Minibinder design against a DUF1541 domain-containing protein from Micrococcales

Target sequence: MGSKVVLSADHMPGMKGAEATVVGAFDTTTYAVDYTPTNGGAPVEDHKWVVQQELVGVGDTPLKKGDRATMSAEHMPGMKGAEATVVEVTAQPVYMVDVDADGMMMKNHKWVVEDEMSPAS

Starting binder: SVLKEIKKYLSPSQIKELKRVAREGSDAEFMDFLMKNLKKAKQSGIPGASEFLEKIKRRQAKAQ

In silico complex, binder last:
């Protein structure tokens, strides 16, 4: 908590290579998903990451590749309520980060994982 | 960087608001604000805005 890291993830514009501060963490099952936004946007492929708690009606049972579930996640426009198709499943910690993207502070970004972070030098 | 490129298409007041949304809003709100104002730049004929908007859409969608 409070650790400074450099992100290799590029979930948002300006994120890759940015310094970030870890502000939350917990263990869960993480998913990369395909979905079609509810707002008429183009289909999204391989969105990383959605967590177990953001899948409606699944409870604690991990999904498998190819399974589908409705998301309560709203990381991106049109994501909440969209049907996700699971393309990758990994049990791993997730982190909420505050990102300093070239002087623009992106607070409480959900979610990055350990291999998307390196120690700040 | 992508952020430096964003500054080419938004006014100083739009940049100030984008920074506020980054700090105080959700990721979805940030992307909505960004894309909405890039569409305005495209409609106003700002050179490169259409191509940049499509770049942002492709990043979000990862479409092939």
């Amino acid at each position: 908590m409070g650790s400074k890291v450099v992100l290799s993830a590029d979930h948002m514009p300006g994120m890759k290579g940015a310094e970030a501060t870890v502000v939350g963490a917990f263990d869960t099952t993480t998913y990369a998903v395909d979905y079609t936004p509810t707002n008429g946007g183009a289909p999204v492929e391989d969105h990383k990451w959605v967590v177990q708690q953001e899948l409606v009606g699944v409870g604690d049972t991990p999904l498998k590749k190819g399974d589908r579930a409705t998301m309560s996640a709203e990381h991106m426009p049109g994501m909440k309520g969209a049907e996700a198709t699971v393309v990758e499943v990994t049990a791993q910690p997730v982190y909420m980060v505050d990102v300093d993207a070239d002087g623009m502070m992106m607070k409480n970004h959900k979610w990055v994982v350990e291999d998307e972070m390196s120690p700040a030098s | 960087s992508v952020l430096k490129e964003i500054k080419k298409y938004l006014s100083p007041s739009q940049i100030k608001e984008l920074k506020r949304v980054a700090r105080e809003g959700s990721d979805a709100e940030f992307m909505d604000f960004l894309m909405k104002n890039l569409k305005k730049a495209k409609q106003s004929g700002i050179p490169g805005a259409s191509e940049f908007l499509e770049k942002i859409k492709r990043r979000q969608a990862k479409a092939q």

All structures and binding effects described here were computed, not measured.

1. A22->E + R23->Y + Q64->R was made on the starting binder, the first template. In helix 2, A22 lay against target M104 and M106, and the backbones of A22 and R23 hydrogen-bonded to target K107 and M105, respectively. Terminal Q64 had no lasting contact. Against the target, this mutant was predicted to perform far worse than the template. No reliable pose emerged. A charged glutamate may have suited the methionine surface poorly, though it was not tested alone.

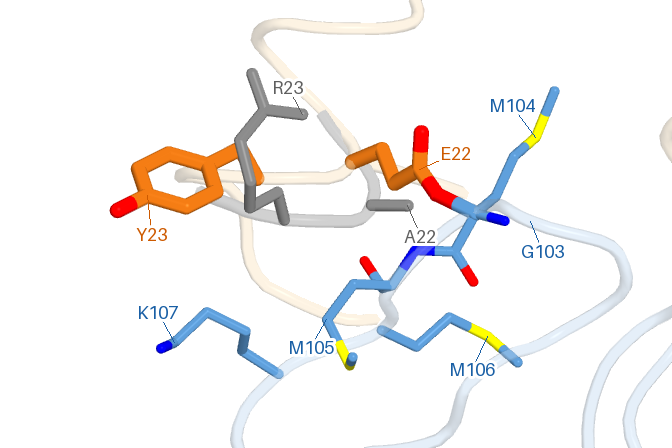
A22->E + R23->Y near target M104 to K107, with old side chains in gray, new ones in orange and target residues in blue. Here and below, any dashes link polar atoms that lie close in one sampled model; the text goes by what most predictions agree on, which may be fewer bonds.

2. L3->I + A28->K + A61->W. L3 in helix 1 touched target D102 and M104. A28 in helix 3 touched target M76 and P77 and made a backbone hydrogen bond to H75, while A61 in the tail made one to target E45. The modelled interface was better than the template's, and this mutant became the template. I3 additionally reached target G14 and A101, and K28 reached the acidic E74. W61 left E45 to lie on target H11, M12 and P13 and hydrogen-bond to the D10 backbone, while binder R59 moved from D10 to target Y35 and V44. Broader coverage by all three side chains may have contributed.

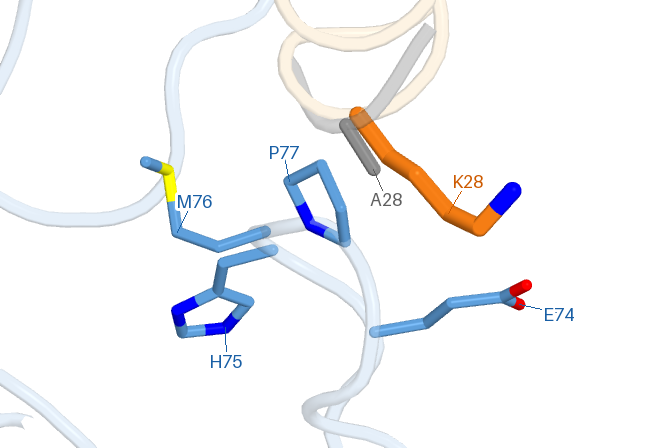
A28->K beside target E74, H75, M76 and P77.

3. D27->E + F30->L. Both sat in helix 3, where D27 hydrogen-bonded to target H109 and touched M12, and F30 rested on target M12 and M104. Applied to the template, the pair strongly disfavored predicted binding. The complex could not be modelled with confidence. The longer acid may have misplaced the hydrogen bond, or leucine may have underfilled the space between the methionines.

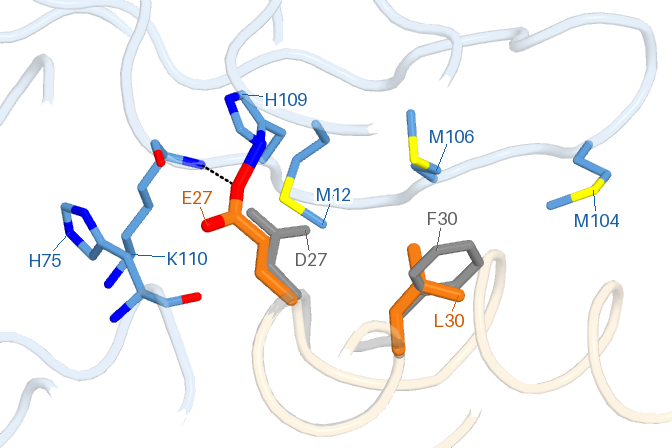
D27->E + F30->L near target M12, M104, M106 and H109.

4. R23->K + D27->E + W61->A. R23 bonded to target M105 through its backbone, D27 held target H109, and W61 covered target H11 to P13. These replacements severely compromised predicted affinity. No dependable pose was found. D27->E was again a suspect, as was the loss of the tryptophan ring, although the starting binder had docked with alanine at 61.

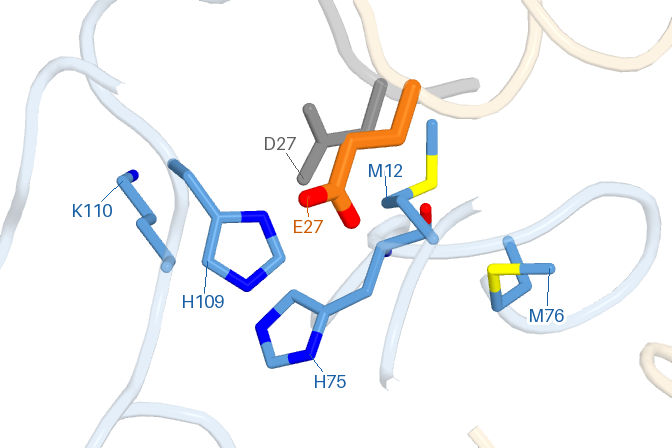
D27->E with target M12, H75, H109 and K110.

5. V2->I + I6->A + K62->R. In helix 1, V2 contacted target P13 and I6 only grazed it, while K62 in the tail touched target D10. Binding was modelled for this combination, which hurt it badly. Its placement on the target was uncertain. So few contacts hardly explained the drop, though shortening I6 might have loosened the binder's own helix packing.

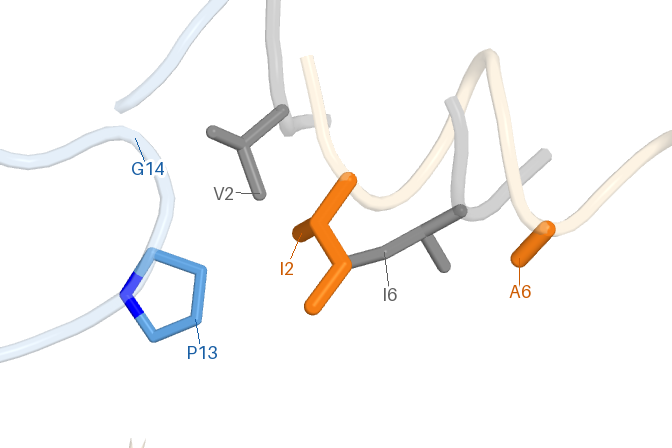
V2->I + I6->A beside target P13 and G14.

6. R23->K + D32->K + E51->Y. R23 made its backbone bond to target M105, D32 in helix 3 touched target P77, and E51 in helix 4 made no regular contact. This mutant was predicted to perform worse than the template. K23 kept the bond and touched target K107, K32 stayed on P77, and Y51 remained off the interface. Binder I3 and A22 both lost target M104, which may have outweighed new contacts from binder K7 to D102 and M104.

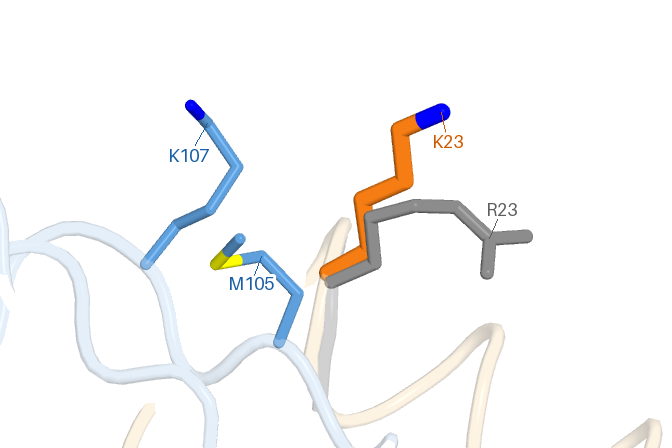
R23->K beside target M105 and K107.

7. L18->F + R23->N + K28->W. L18 in helix 2 leaned on target M104, R23 paired with the target M105 backbone, and K28 spanned target E74 to P77. The computed interface was worse than the template's. F18 still met M104, and both N23 and W28 kept their backbone bonds. However, W28 did not reach E74, and binder D32 lost P77. Removing a positive charge from beside the target's glutamate was one plausible cost.

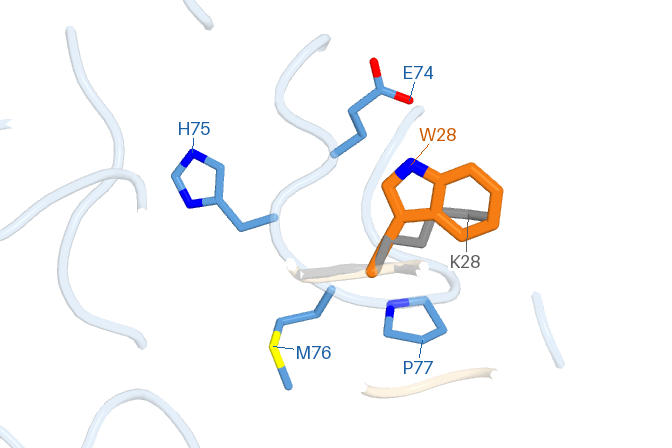
K28->W with target E74, H75, M76 and P77.

8. K4->E + D32->Y. K4 in helix 1 only brushed target D102, and D32 touched target P77. On the template, these replacements were predicted to disfavor binding heavily. No convincing complex formed. Glutamate could have been repelled by D102, or tyrosine could have been too bulky beside P77; the two effects were not separated.

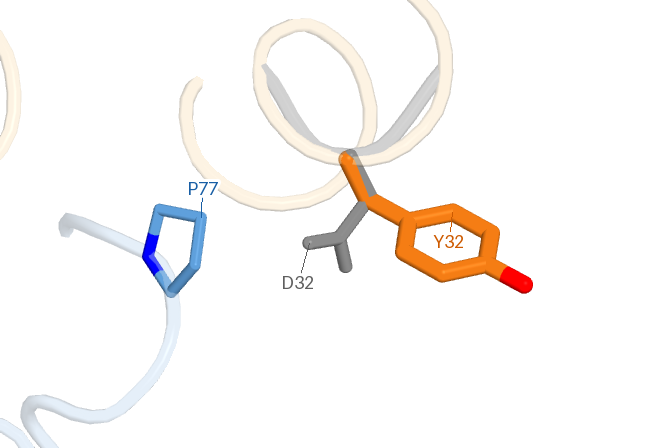
D32->Y near target P77, with the mutant laid onto the template's pose.

9. K4->R + A22->M + D27->E. K4 lay at the edge of target D102, A22 sat against target M104 and M106, and D27 hydrogen-bonded to target H109. The combination sharply compromised modelled affinity. Docking was unreliable, as with each earlier D27->E mutant. Methionine at 22 also suggested a size problem, since even a hydrophobic side chain could crowd a place where the two backbones meet.

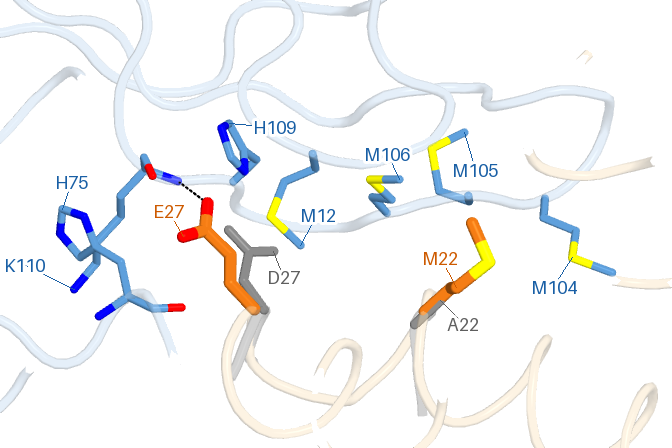
D27->E + A22->M near target M12, M104, M106 and H109.

10. V2->P + K62->N. V2 touched target P13, and K62 touched target D10. Binding was computed for the pair, which helped it greatly, and this mutant became the template. P2 contacted both P13 and G14, and N62 hydrogen-bonded to D10. Binder I6 also settled onto P13, and the hydrogen bond from W61 moved off the D10 backbone to its side chain. Proline is well suited to the start of a helix and may have steadied it against this target loop, but the credit could not be divided.

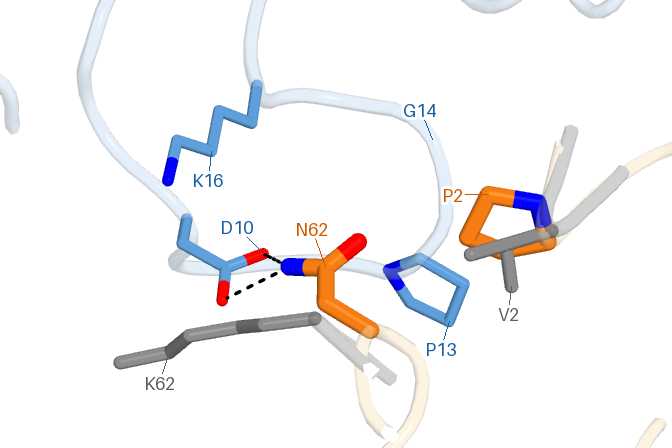
V2->P + K62->N with target D10, P13, G14 and K16.

11. I3->T + L18->M + R23->L. I3 contacted target A101, D102 and M104, L18 touched M104, and R23 bonded to the target M105 backbone. Against the target, the mutant was expected to perform worse than the template. M18 and L23 preserved the old contacts, but T3 kept only D102. Binder S1 lost its hydrogen bond to D102, and binder K19 lost M104. Threonine was probably too small and polar to cover A101 and M104.

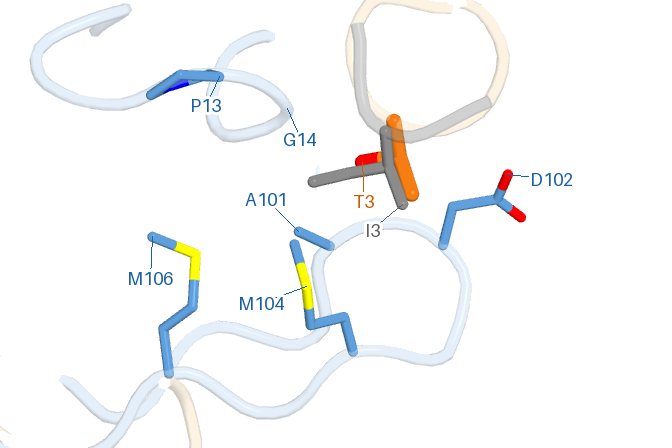
I3->T near target A101, D102 and M104.

12. K19->L + M31->Q + W61->M. K19 in helix 2 touched target M104, and M31 in helix 3 bridged two target loops at M12, P13, M76 and P77. W61 lay on target H11 to P13 and hydrogen-bonded to D10. The predicted interface was far worse than the template's. No pose could be trusted. Glutamine put a polar amide among methionines and prolines, while methionine at 61 lacked both the ring and its hydrogen-bond donor; either could have been costly.

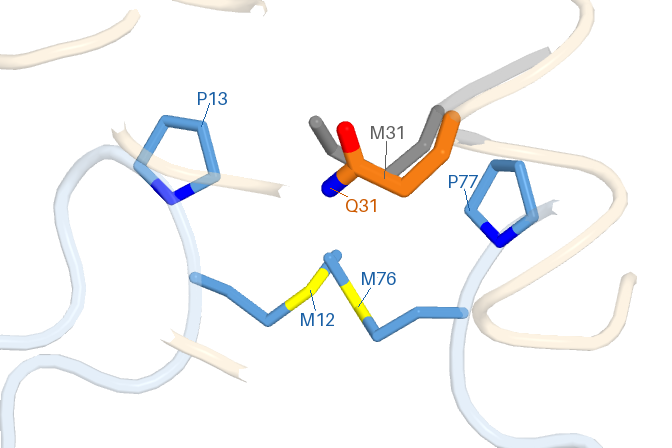
M31->Q among target M12, P13, M76 and P77, with the mutant laid onto the template's pose.

13. S1->R + D32->I. The N-terminal S1 hydrogen-bonded to target D102, and D32 touched target P77. Applied to the template, the pair strongly disfavored computed binding. The binder found no well-defined position. Isoleucine is a chemically reasonable neighbor for proline, so the likelier problem was a long arginine disturbing the close approach to D102, despite its complementary charge.

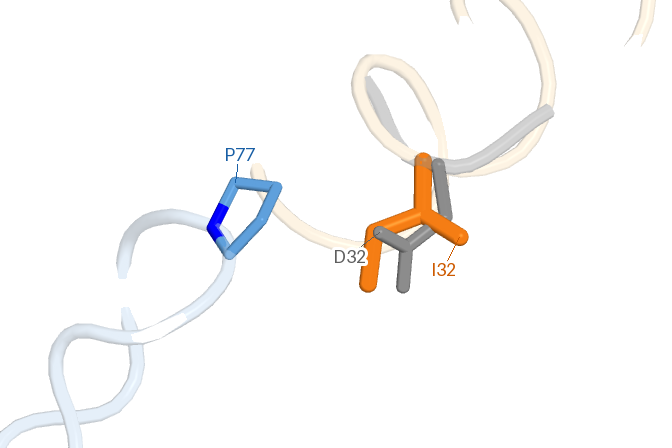
D32->I beside target P77, with the mutant laid onto the template's pose.

14. I3->L + K28->E + M35->Y. I3 touched target A101, D102 and M104, K28 lay along target E74 to P77, and M35 in helix 3 touched P77. These replacements greatly compromised predicted affinity. L3 kept its predecessor's contacts and added target P13 and G14, and the new tyrosine stayed on P77. E28 retained the backbone bond to target H75 but brought its negative charge close to E74. That repulsion was the most evident explanation, though binder I6 also lost P13.

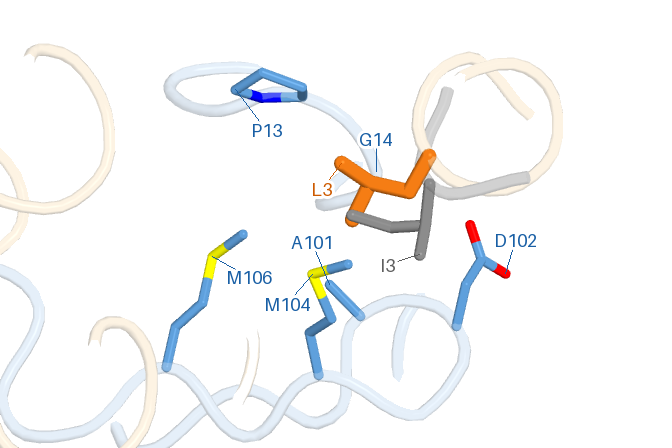
I3->L near target P13, G14, A101, D102 and M104.

15. A22->W + M35->A + R58->L. A22 sat against target M104 and M106, M35 touched target P77, and R58 in helix 4 made only glancing contact with target A42. Binding was predicted for the three together, which hurt it severely. No credible pose resulted. Like glutamate and methionine before it, tryptophan probably needed more room than position 22 offered, and alanine at 35 may also have left a gap.

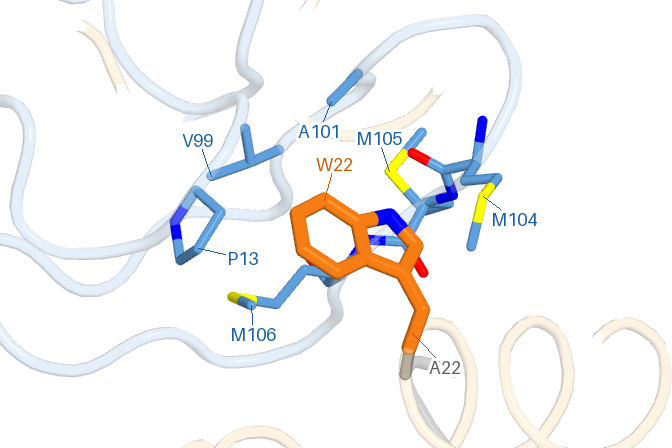
A22->W near target M104, M105 and M106.

16. R23->W + W61->T. R23 made the backbone bond to target M105, while W61 covered target H11 to P13 and bonded to D10. The mutant was predicted to perform far worse than the template. W23 kept its bond and added packing against target M105 and K107. T61 instead moved to target A42 and E45, and binder R59 left target Y35 and V44 for D10 and P13. The tail thus resembled that of the starting binder, suggesting that W61 had anchored the more favorable arrangement.

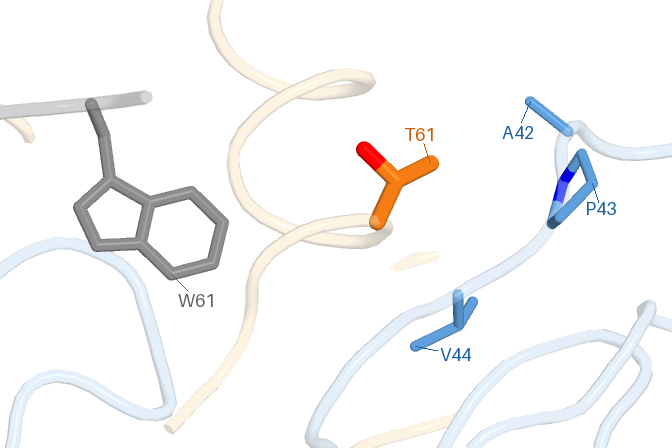
W61->T near target A42, P43 and V44, with the template laid onto the mutant's pose.

17. G25->K + D32->I + A63->K. G25 in helix 2 skimmed target K107, D32 touched target P77, and A63 in the tail had no consistent contact. The modelled interface was better than the template's, and this mutant became the template. Neither new lysine engaged the target steadily, while I32 rested on P77. Binder K28 formed a salt bridge with target E74, and F30 gained target P13 as I6 lost it. A nonpolar partner for P77, with one less acid near K28, may have helped. The result also pointed to S1->R as the trouble in mutant 13.

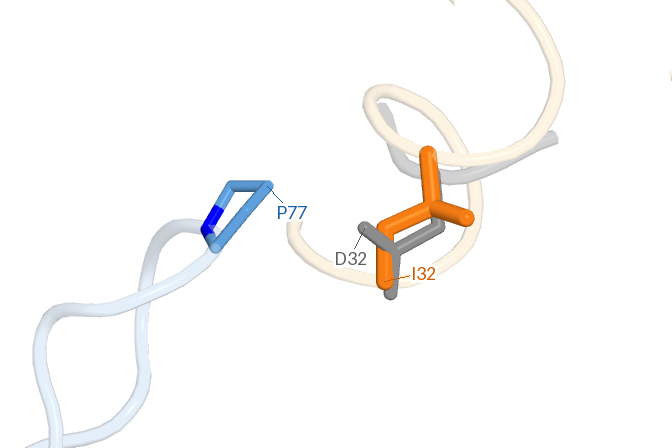
D32->I beside target P77.

18. S1->D + I3->Y + W61->A. S1 hydrogen-bonded to target D102, I3 contacted target G14, A101, D102 and M104, and W61 lay along target D10 to P13. On the template, this set was predicted to disfavor binding strongly. No reliable pose remained. Aspartate could have been repelled by D102, tyrosine could have crowded position 3, and alanine removed the tail's apparent anchor.

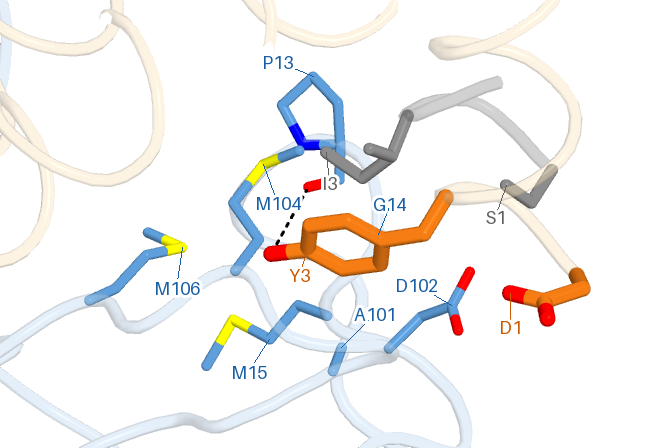
I3->Y + S1->D near target G14, A101, D102 and M104.

The best design was mutant 17, which also carried the replacements of mutants 2 and 10. It had a confidently modelled interface and was predicted to bind far better than the starting binder.

Final binder: SPIKEIKKYLSPSQIKELKRVAREKSDKEFMIFLMKNLKKAKQSGIPGASEFLEKIKRRQWNKQ

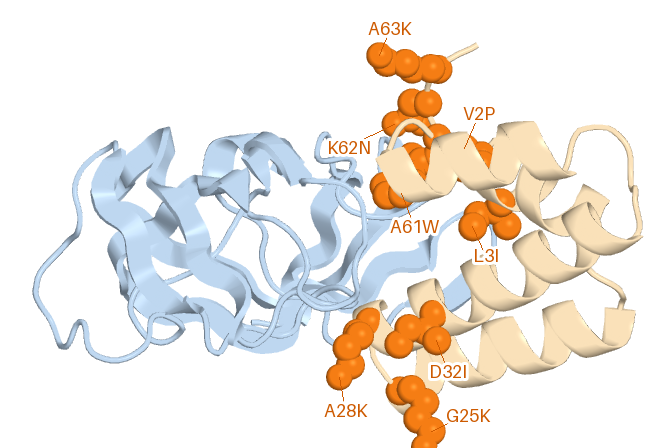
The final complex, with the target in pale blue, the binder in pale orange and side chains that differ from the start as orange spheres.

The predictions favored nonpolar cover for the target's methionines and prolines. Binder F30 and M31 formed the center, together spanning target M12, P13, M76, P77, M104 and M106. Around them, the preferred residues were proline at 2 against target P13 and G14, a mid-sized aliphatic residue at 3 against A101 and M104, leucine at 18 against M104, and isoleucine at 32 against P77. Tryptophan at 61 lay on target H11 to P13 and appeared to orient the tail, with binder R59 hydrogen-bonding to target Y35 and H47.

Elsewhere, the models favored a small alanine at 22, where binder residues 22 and 23 paired with the target's K107 and M105 backbone. That pairing survived several side chains at 23, although no mutant that replaced the arginine came out ahead. The favored polar contacts were serine at 1 for target D102, a short aspartate at 27 for H109, and lysine at 28 for E74.

The predictions argued against enlarging 22, lengthening 27, placing acids beside target E74 or D102, making 3 or 31 polar, and replacing S1 or W61. Since every mutant combined replacements, these preferences remained inferences.